The target is a DUF4258 domain-containing protein from Methanobacterium.

Target sequence: MSEDGDIYEILSFLKDIPENKIVFTGHVKEKIKDREIPYDLIVNSILNETPLAISKQDFSKFKVKYPFKYDKSRYDLVIIILVEPVTKTLKVITTYKENVKKRVREDGS

Starting nanobody sequence: QVQLQESGGGLVQAGGSLRLSCAVSGISRPFLFMYWYRQAPGKQRELVAIISLSGSTKYADSAKGRFTISRDNTKNTVYLQMDNLKPEDTAVYYCNAFGAARDYWGQGTQVTVSS

Backbone model:
Amino acid sequence: MSEDGDIYEILSFLKDIPENKIVFTGHVKEKIKDREIPYDLIVNSILNETPLAISKQDFSKFKVKYPFKYDKSRYDLVIIILVEPVTKTLKVITTYKENVKKRVREDGS
Amino acid sequence: QVQLQESGGGLVQAGGSLRLSCAVSGISRPFLFMYWYRQAPGKQRELVAIISLSGSTKYADSAKGRFTISRDNTKNTVYLQMDNLKPEDTAVYYCNAFGAARDYWGQGTQVTVSS
Repeated sequence: MSEDGDIYEILSFLKDIPENKIVFTGHVKEKIKDREIPYDLIVNSILNETPLAISKQDFSKFKVKYPFKYDKSRYDLVIIILVEPVTKTLKVITTYKENVKKRVREDGS
Repeated sequence: QVQLQESGGGLVQAGGSLRLSCAVSGISRPFLFMYWYRQAPGKQRELVAIISLSGSTKYADSAKGRFTISRDNTKNTVYLQMDNLKPEDTAVYYCNAFGAARDYWGQGTQVTVSS
């Protein structure tokens, strides 16, 4: 089965998931508490933003990139998610900022 | 409205095979996960197998090596091929679907394995 089929359906899943089905690991909860990545940025990106990129990491684990809305010129927001098949929840496993200069571009700059 | 309809159950001798089908209607997109569960008399409903949209699978220990879950996303149908059936496989088998954070269940199909 092609990876592209999973990516397409994850896009649909992310658009429709209710907030109360989004859960966080203790690691991510600590990042939120320490204000490295705000809670509302993580949740709002998942619920309301179109991802810049998605890649499959493993069975039901995906790396999703969003704009880092506080500084889109320098950073992407990366969220590693697991769609947990037994509890039927979206688990945010980790999140971090990534410098946009690491992206592949076609604009010739 | 979303409906899940199982078929393919019945009476079979031990060592035999059955193929269950679950047709999903009322959806515009395939579900992210499709499942088979079963419930034997006097027991709790238990997971048998899971299949992802891309075709990745997981099985309960009781099903490994004997049962195969598959799906046809163009027909919105999931299958359970059950080989080398044993009397302890006797149960009502339920189709379950999860996608867009919604959870749907079929009505079940009876599988009876005689010794």

All structures and binding outcomes here are computed predictions, not measurements.

## Step 1: Positions 58, 100 and 101

What do K58N, A100G and A101G do to the starting nanobody?

Prediction: Predicted binding is essentially unchanged, so the starting sequence remains the working design. Binder position 58 lets go of target Phe59, and the glycines, lacking alanine's methyl group, lose most of the packing against target Asp16, Ile17 and Pro18. These contacts appear dispensable.

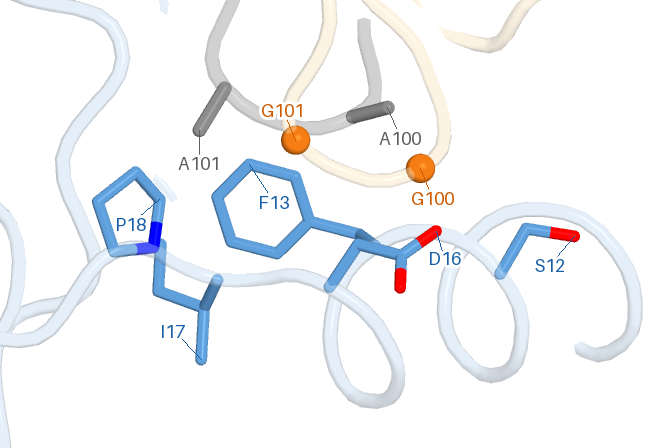
A100G and A101G near target Asp16, Ile17 and Pro18, with old side chains gray, new ones orange and target residues blue. Each close-up shows one of several predicted models, with close polar atoms joined by dashes; some don't hold up in repeat predictions, and the text doesn't count them.

## Step 2: Positions 55 and 103

How does the binder fare with G55L and D103Y?

Prediction: It is less likely to bind, by the model, and neither substitution is kept. No reliable pose emerges. Tyrosine cannot reproduce Asp103's salt bridge to target Lys88, though replacing the binder's flexible Gly55 may also matter.

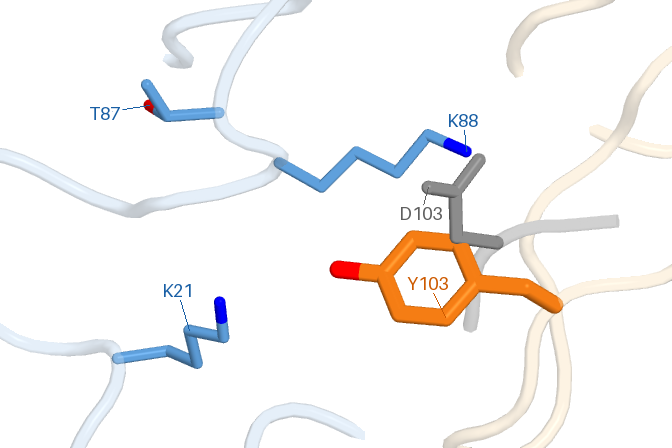
D103Y beside target Lys21, Thr87 and Lys88.

## Step 3: Positions 30 and 35

What follows from P30V with Y35D?

Prediction: Predicted binding is reduced, and both are dropped. Binder Pro30 only grazes the target, whereas Tyr35 lies against target Pro85 and Lys88 and hydrogen-bonds to Pro85's backbone. Losing that ring is the likelier cause, but the variant's placement is uncertain.

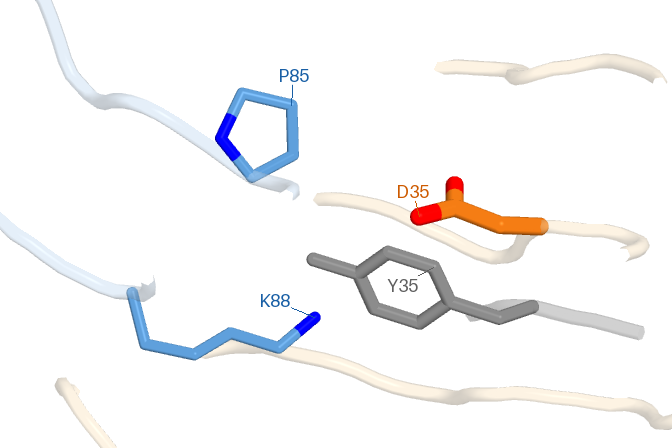
Y35D beside target Pro85 and Lys88.

## Step 4: Position 54

What does S54F change?

Prediction: The modelled interface is about as good, and Ser54 stays. Phenylalanine gives up serine's hydrogen bonds to target Asp6 but rests against Asp6, Lys56 and Phe62, apparently an even exchange.

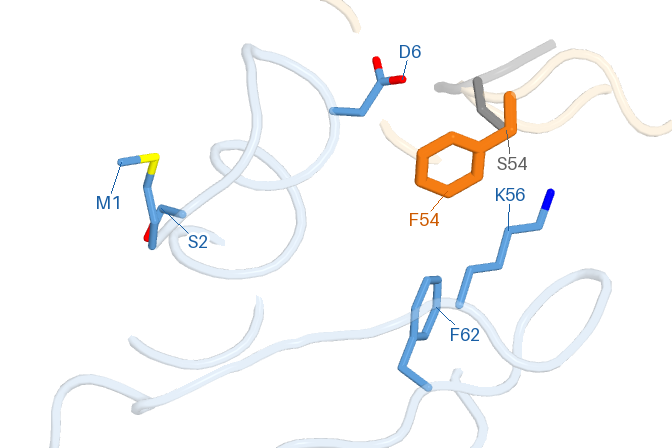
S54F among target Asp6, Lys56 and Phe62.

## Step 5: Positions 32, 33 and 35

How do L32K, F33Q and Y35R affect binding?

Prediction: A weaker binder is expected, and the set is discarded. The original side chains cover a largely nonpolar target surface including Ile10, Phe13, Phe59, Val83 and Pro85. Charged or polar replacements probably suit it poorly, and no dependable pose is found.

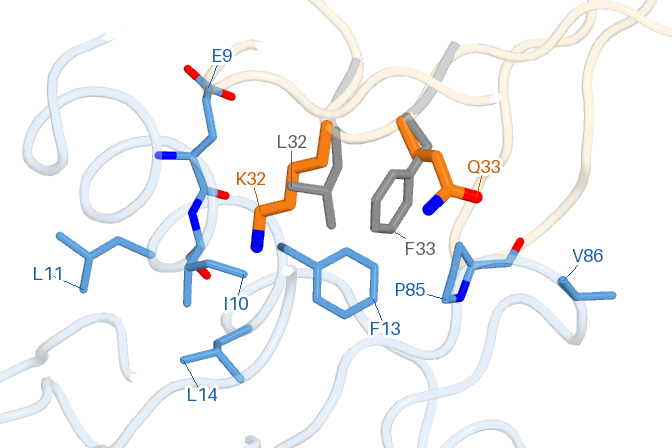
L32K and F33Q, laid onto the earlier pose, near target Ile10, Phe13 and Pro85.

## Step 6: Positions 54, 100 and 103

What happens with S54Y, A100N and D103Q?

Prediction: The modelled interface deteriorates, so none is retained. The substitutions remove the hydroxyl facing target Asp6 and the charge paired with target Lys88, and add bulk near target Asp16. Without a trustworthy pose, their effects cannot be separated.

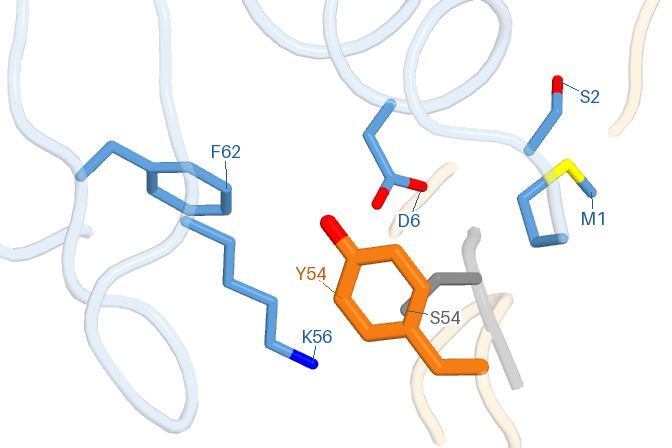
S54Y near target Asp6, Lys56 and Phe62.

## Step 7: Position 50

What is the effect of I50A?

Prediction: Predicted binding is reduced, and Ile50 stays. Isoleucine rests on target Pro85, which alanine may be too short to reach. The model cannot place this variant with confidence.

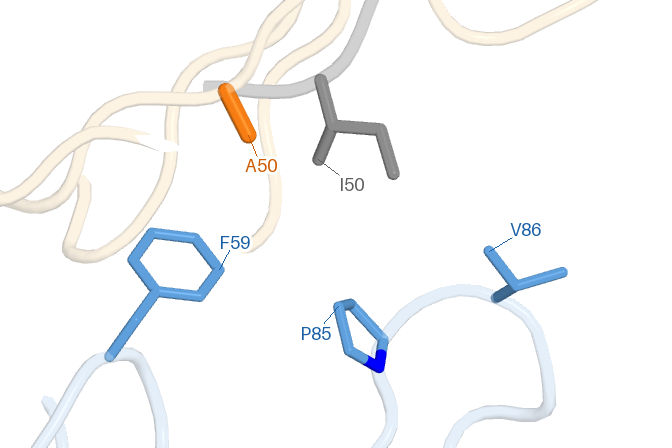
I50A beside target Phe59, Pro85 and Val86.

## Step 8: Position 103

How does D103N compare?

Prediction: Predicted binding holds steady, and Asp103 is retained. Asparagine loses the salt bridge to target Lys88 but still lies against it, suggesting that the charge is dispensable when the shape is preserved.

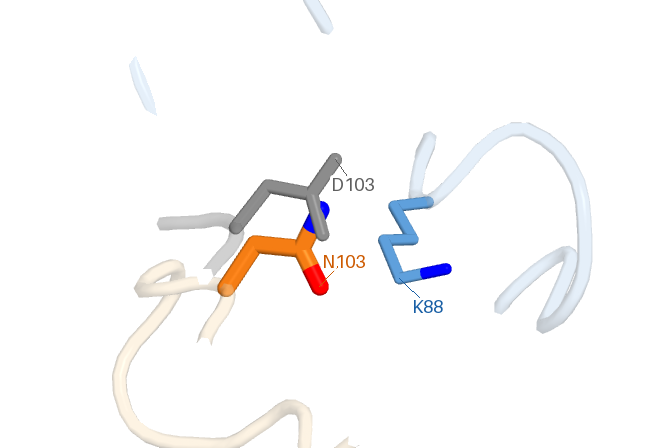
D103N beside target Lys88.

## Step 9: Positions 54, 58 and 100

What comes of S54D, K58D and A100S?

Prediction: The variant is about as likely to bind, by the model, and is not adopted. Asp54 trades hydrogen bonds with target Asp6 for a salt bridge with target Lys56, and Ser100's backbone hydrogen-bonds to target Glu9. Packing lost at binder positions 32, 53 and 58 may cancel these gains.

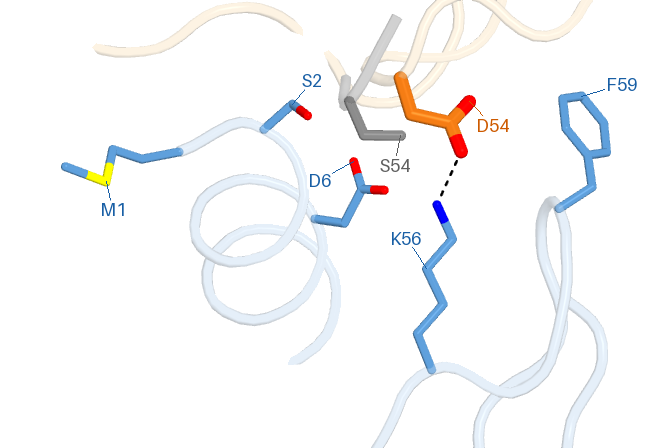
S54D near target Asp6, Lys56 and Phe59.

## Step 10: Positions 55 and 101

What do G55Y and A101I do together?

Prediction: Expected binding is much the same, and neither is carried forward. Tyr55 reaches target Met1, while Ile101 loses alanine's contacts with target Ile17 and Pro18. The extra bulk seems merely to redistribute contact.

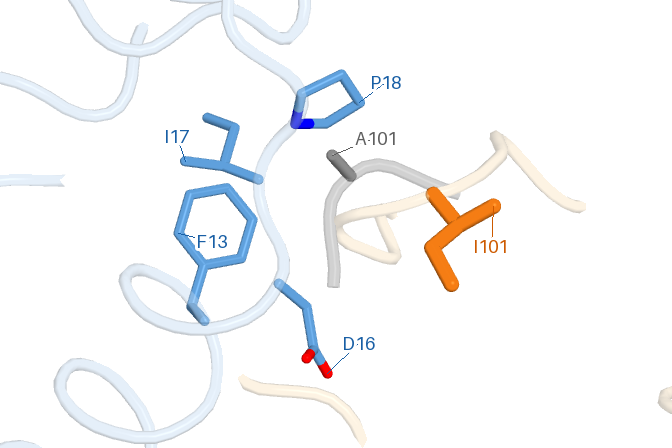
A101I near target Asp16, Ile17 and Pro18.

## Step 11: Position 103

How does the binder respond to D103S?

Prediction: It is expected to be a weaker binder, so Asp103 stays. No convincing pose is found. Since uncharged asparagine is tolerated, serine's problem may be its shorter reach toward target Lys88.

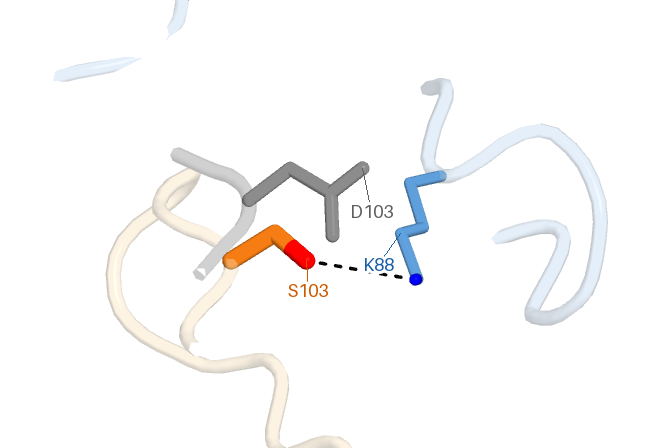
D103S beside target Lys88.

## Step 12: Position 98

What happens with F98W?

Prediction: Predicted binding is greatly improved, and F98W enters the working design. Tryptophan keeps phenylalanine's contacts with target Phe13 and Lys88 and adds Val83, Pro85 and Thr89. Its larger double ring plausibly fills the space between the target's helix and strands more completely.

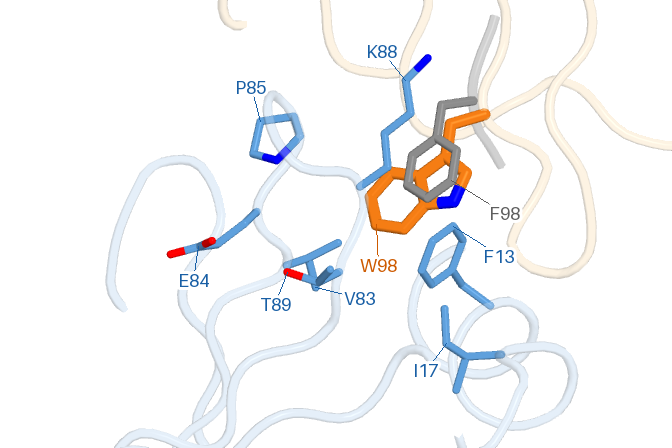
F98W among target Phe13, Val83, Pro85, Lys88 and Thr89.

## Step 13: Position 54

What does S54Y do alone in the Trp98 design?

Prediction: Predicted binding is roughly unchanged, and Ser54 remains. Tyrosine leans on target Asp6 without serine's hydrogen bonds to it, so packing again seems to compensate for polar contacts.

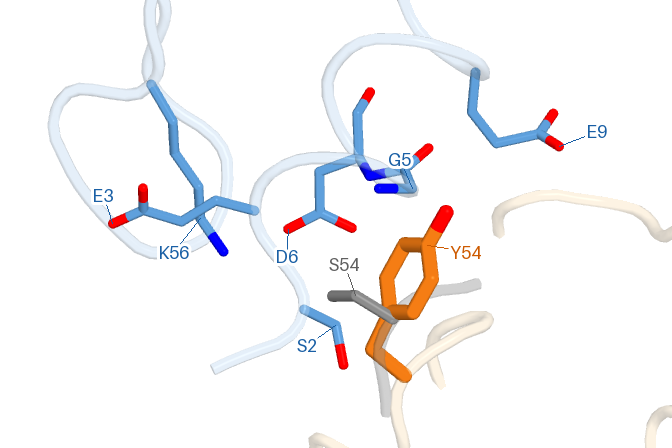
S54Y near target Ser2, Asp6, Glu9 and Lys56.

## Step 14: Positions 30 and 56

What follows from P30F with S56G?

Prediction: The modelled interface improves, and both join the working design. Where proline only brushes target Glu9, Phe30 hydrogen-bonds to it through the backbone, perhaps using the amide hydrogen that proline lacks, and also meets target Met1. Binder Gly56 largely releases target Phe59, while Ser54 gains a hydrogen bond to target Lys56. Either substitution could be responsible.

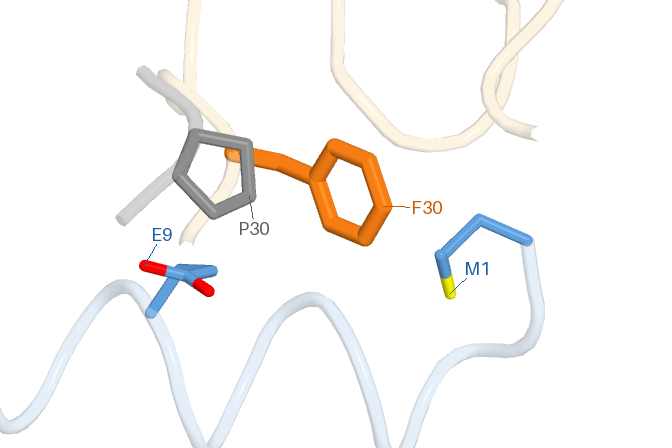
P30F beside target Met1 and Glu9.

## Step 15: Position 32

What is the effect of L32S?

Prediction: The variant is less likely to bind, by the model, and Leu32 stays. Serine exchanges faint contacts with target Asp6, Ile10 and Val83 for a hydrogen bond to Glu9. Binder Ser54 and Lys58 also lose contacts, so leucine may help seat the neighboring loop.

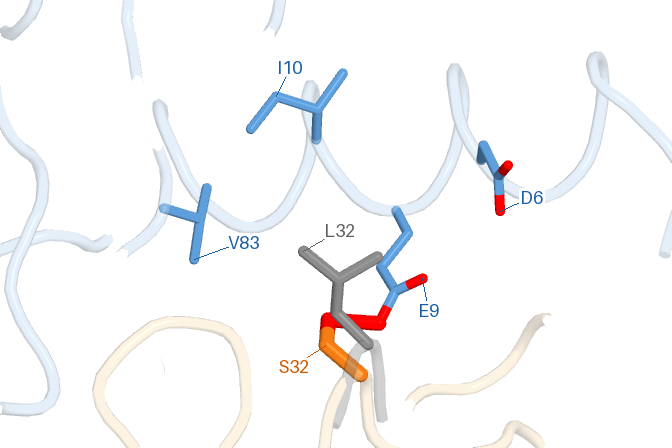
L32S among target Asp6, Glu9, Ile10 and Val83.

## Step 16: Positions 33, 54 and 56

How do F33E, S54T and G56E fare?

Prediction: A much weaker binder is expected, and all are dropped. Glutamate replaces the ring lying against target Phe59, Val83 and Pro85, where burying a charge would probably be costly. The pose is unresolved, and the other substitutions may contribute.

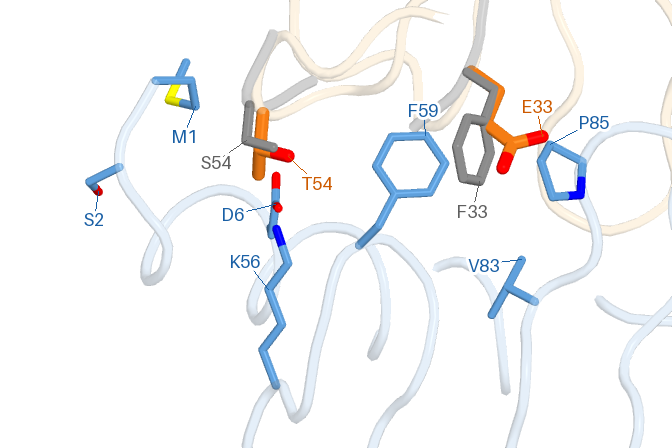
F33E and S54T, laid onto the earlier pose, near target Asp6, Phe59, Val83 and Pro85.

## Step 17: Positions 30, 53 and 54

What comes of F30N, L53A and S54Y?

Prediction: This variant is more likely to bind, by the model, and becomes the working design. Asn30 and Ala53 both touch target Glu9 and give up Met1. Tyr54 loses serine's hydrogen bonds but nestles against target Ile7, Glu9, Lys56 and Phe62, and hydrogen-bonds to Ile10's backbone. Since S54Y alone makes little difference in step 13, smaller neighbors may give the ring room, though no variant isolates this.

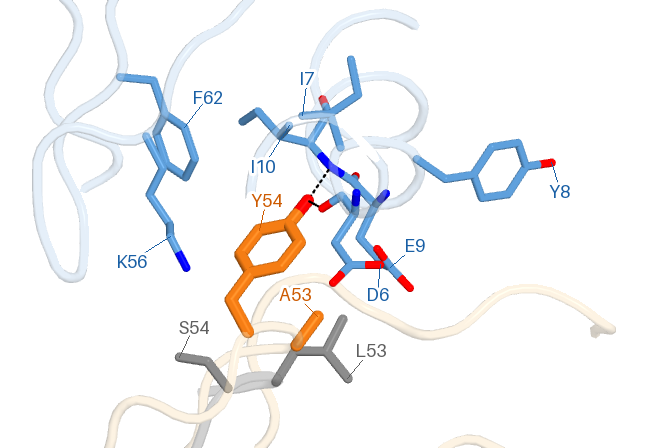
S54Y and L53A among target Ile7, Glu9, Ile10, Lys56 and Phe62.

## Step 18: Positions 52 and 99

What do S52M and G99A change?

Prediction: Predicted binding is reduced, and neither is kept. Met52 touches target Phe59 as serine does, and Ala99 hardly meets the target. Binder Phe33, however, loses target Phe59 and Ser60, possibly because methionine crowds it.

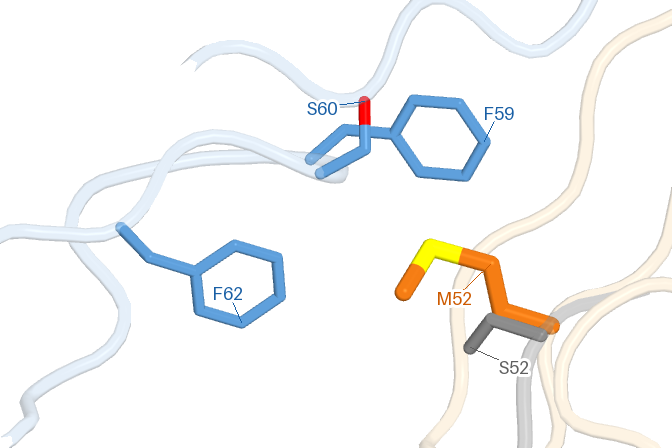
S52M beside target Phe59, Ser60 and Phe62.

## Step 19: Positions 57, 101 and 103

How do T57S, A101Q and D103S affect binding?

Prediction: The modelled interface deteriorates, so the working design stands. The binder shifts, with position 57 still marginal and Gln101 hydrogen-bonding to target Phe13's backbone. Ser103 loses hold of target Lys88, a likely contributor given step 11, and Leu32 leaves target Ile10 and Phe13.

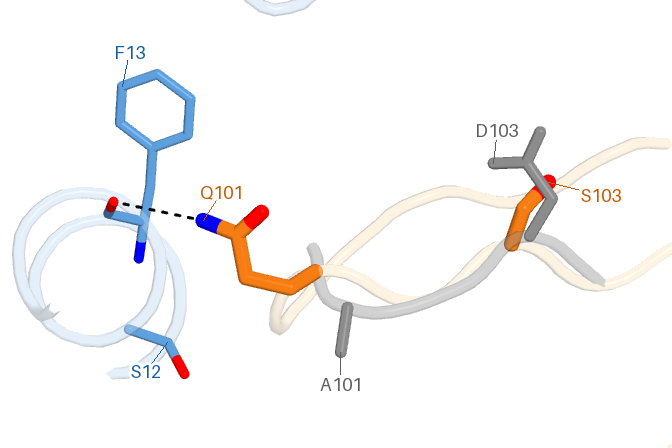
A101Q and D103S with target Ser12 and Phe13, the old binder laid onto the new pose.

## What the target wants

The best design comes from step 17 and carries P30N, L53A, S54Y, S56G and F98W. Its predicted binding is greatly improved over the start.

Final sequence: QVQLQESGGGLVQAGGSLRLSCAVSGISRNFLFMYWYRQAPGKQRELVAIISAYGGTKYADSAKGRFTISRDNTKNTVYLQMDNLKPEDTAVYYCNAWGAARDYWGQGTQVTVSS

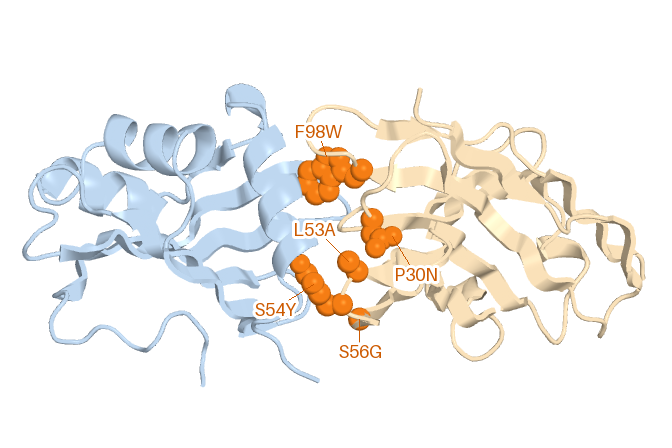
The final complex, with the target pale blue, the binder pale orange and side chains differing from the start as orange spheres.

The predictions favor aromatic and aliphatic side chains over target Phe13, Phe59, Val83 and Pro85. Tryptophan at binder position 98 is the clearest gain. Single substitutions also support keeping Leu32 and Ile50, while the case for Phe33 and Tyr35 rests on combined changes.

Around target Lys88, the favored arrangement has a hydrogen bond from binder Asn96 and aspartate, or the similarly shaped asparagine, at 103. Binder position 54 tolerates varied side chains, and tyrosine there accompanies a gain only alongside Asn30 and Ala53.

The predictions argue against charged or polar replacements facing the nonpolar patch, and against shortening binder positions 32, 50 or 103. A new hydrogen bond or salt bridge is no assurance of better predicted binding when packing is lost elsewhere.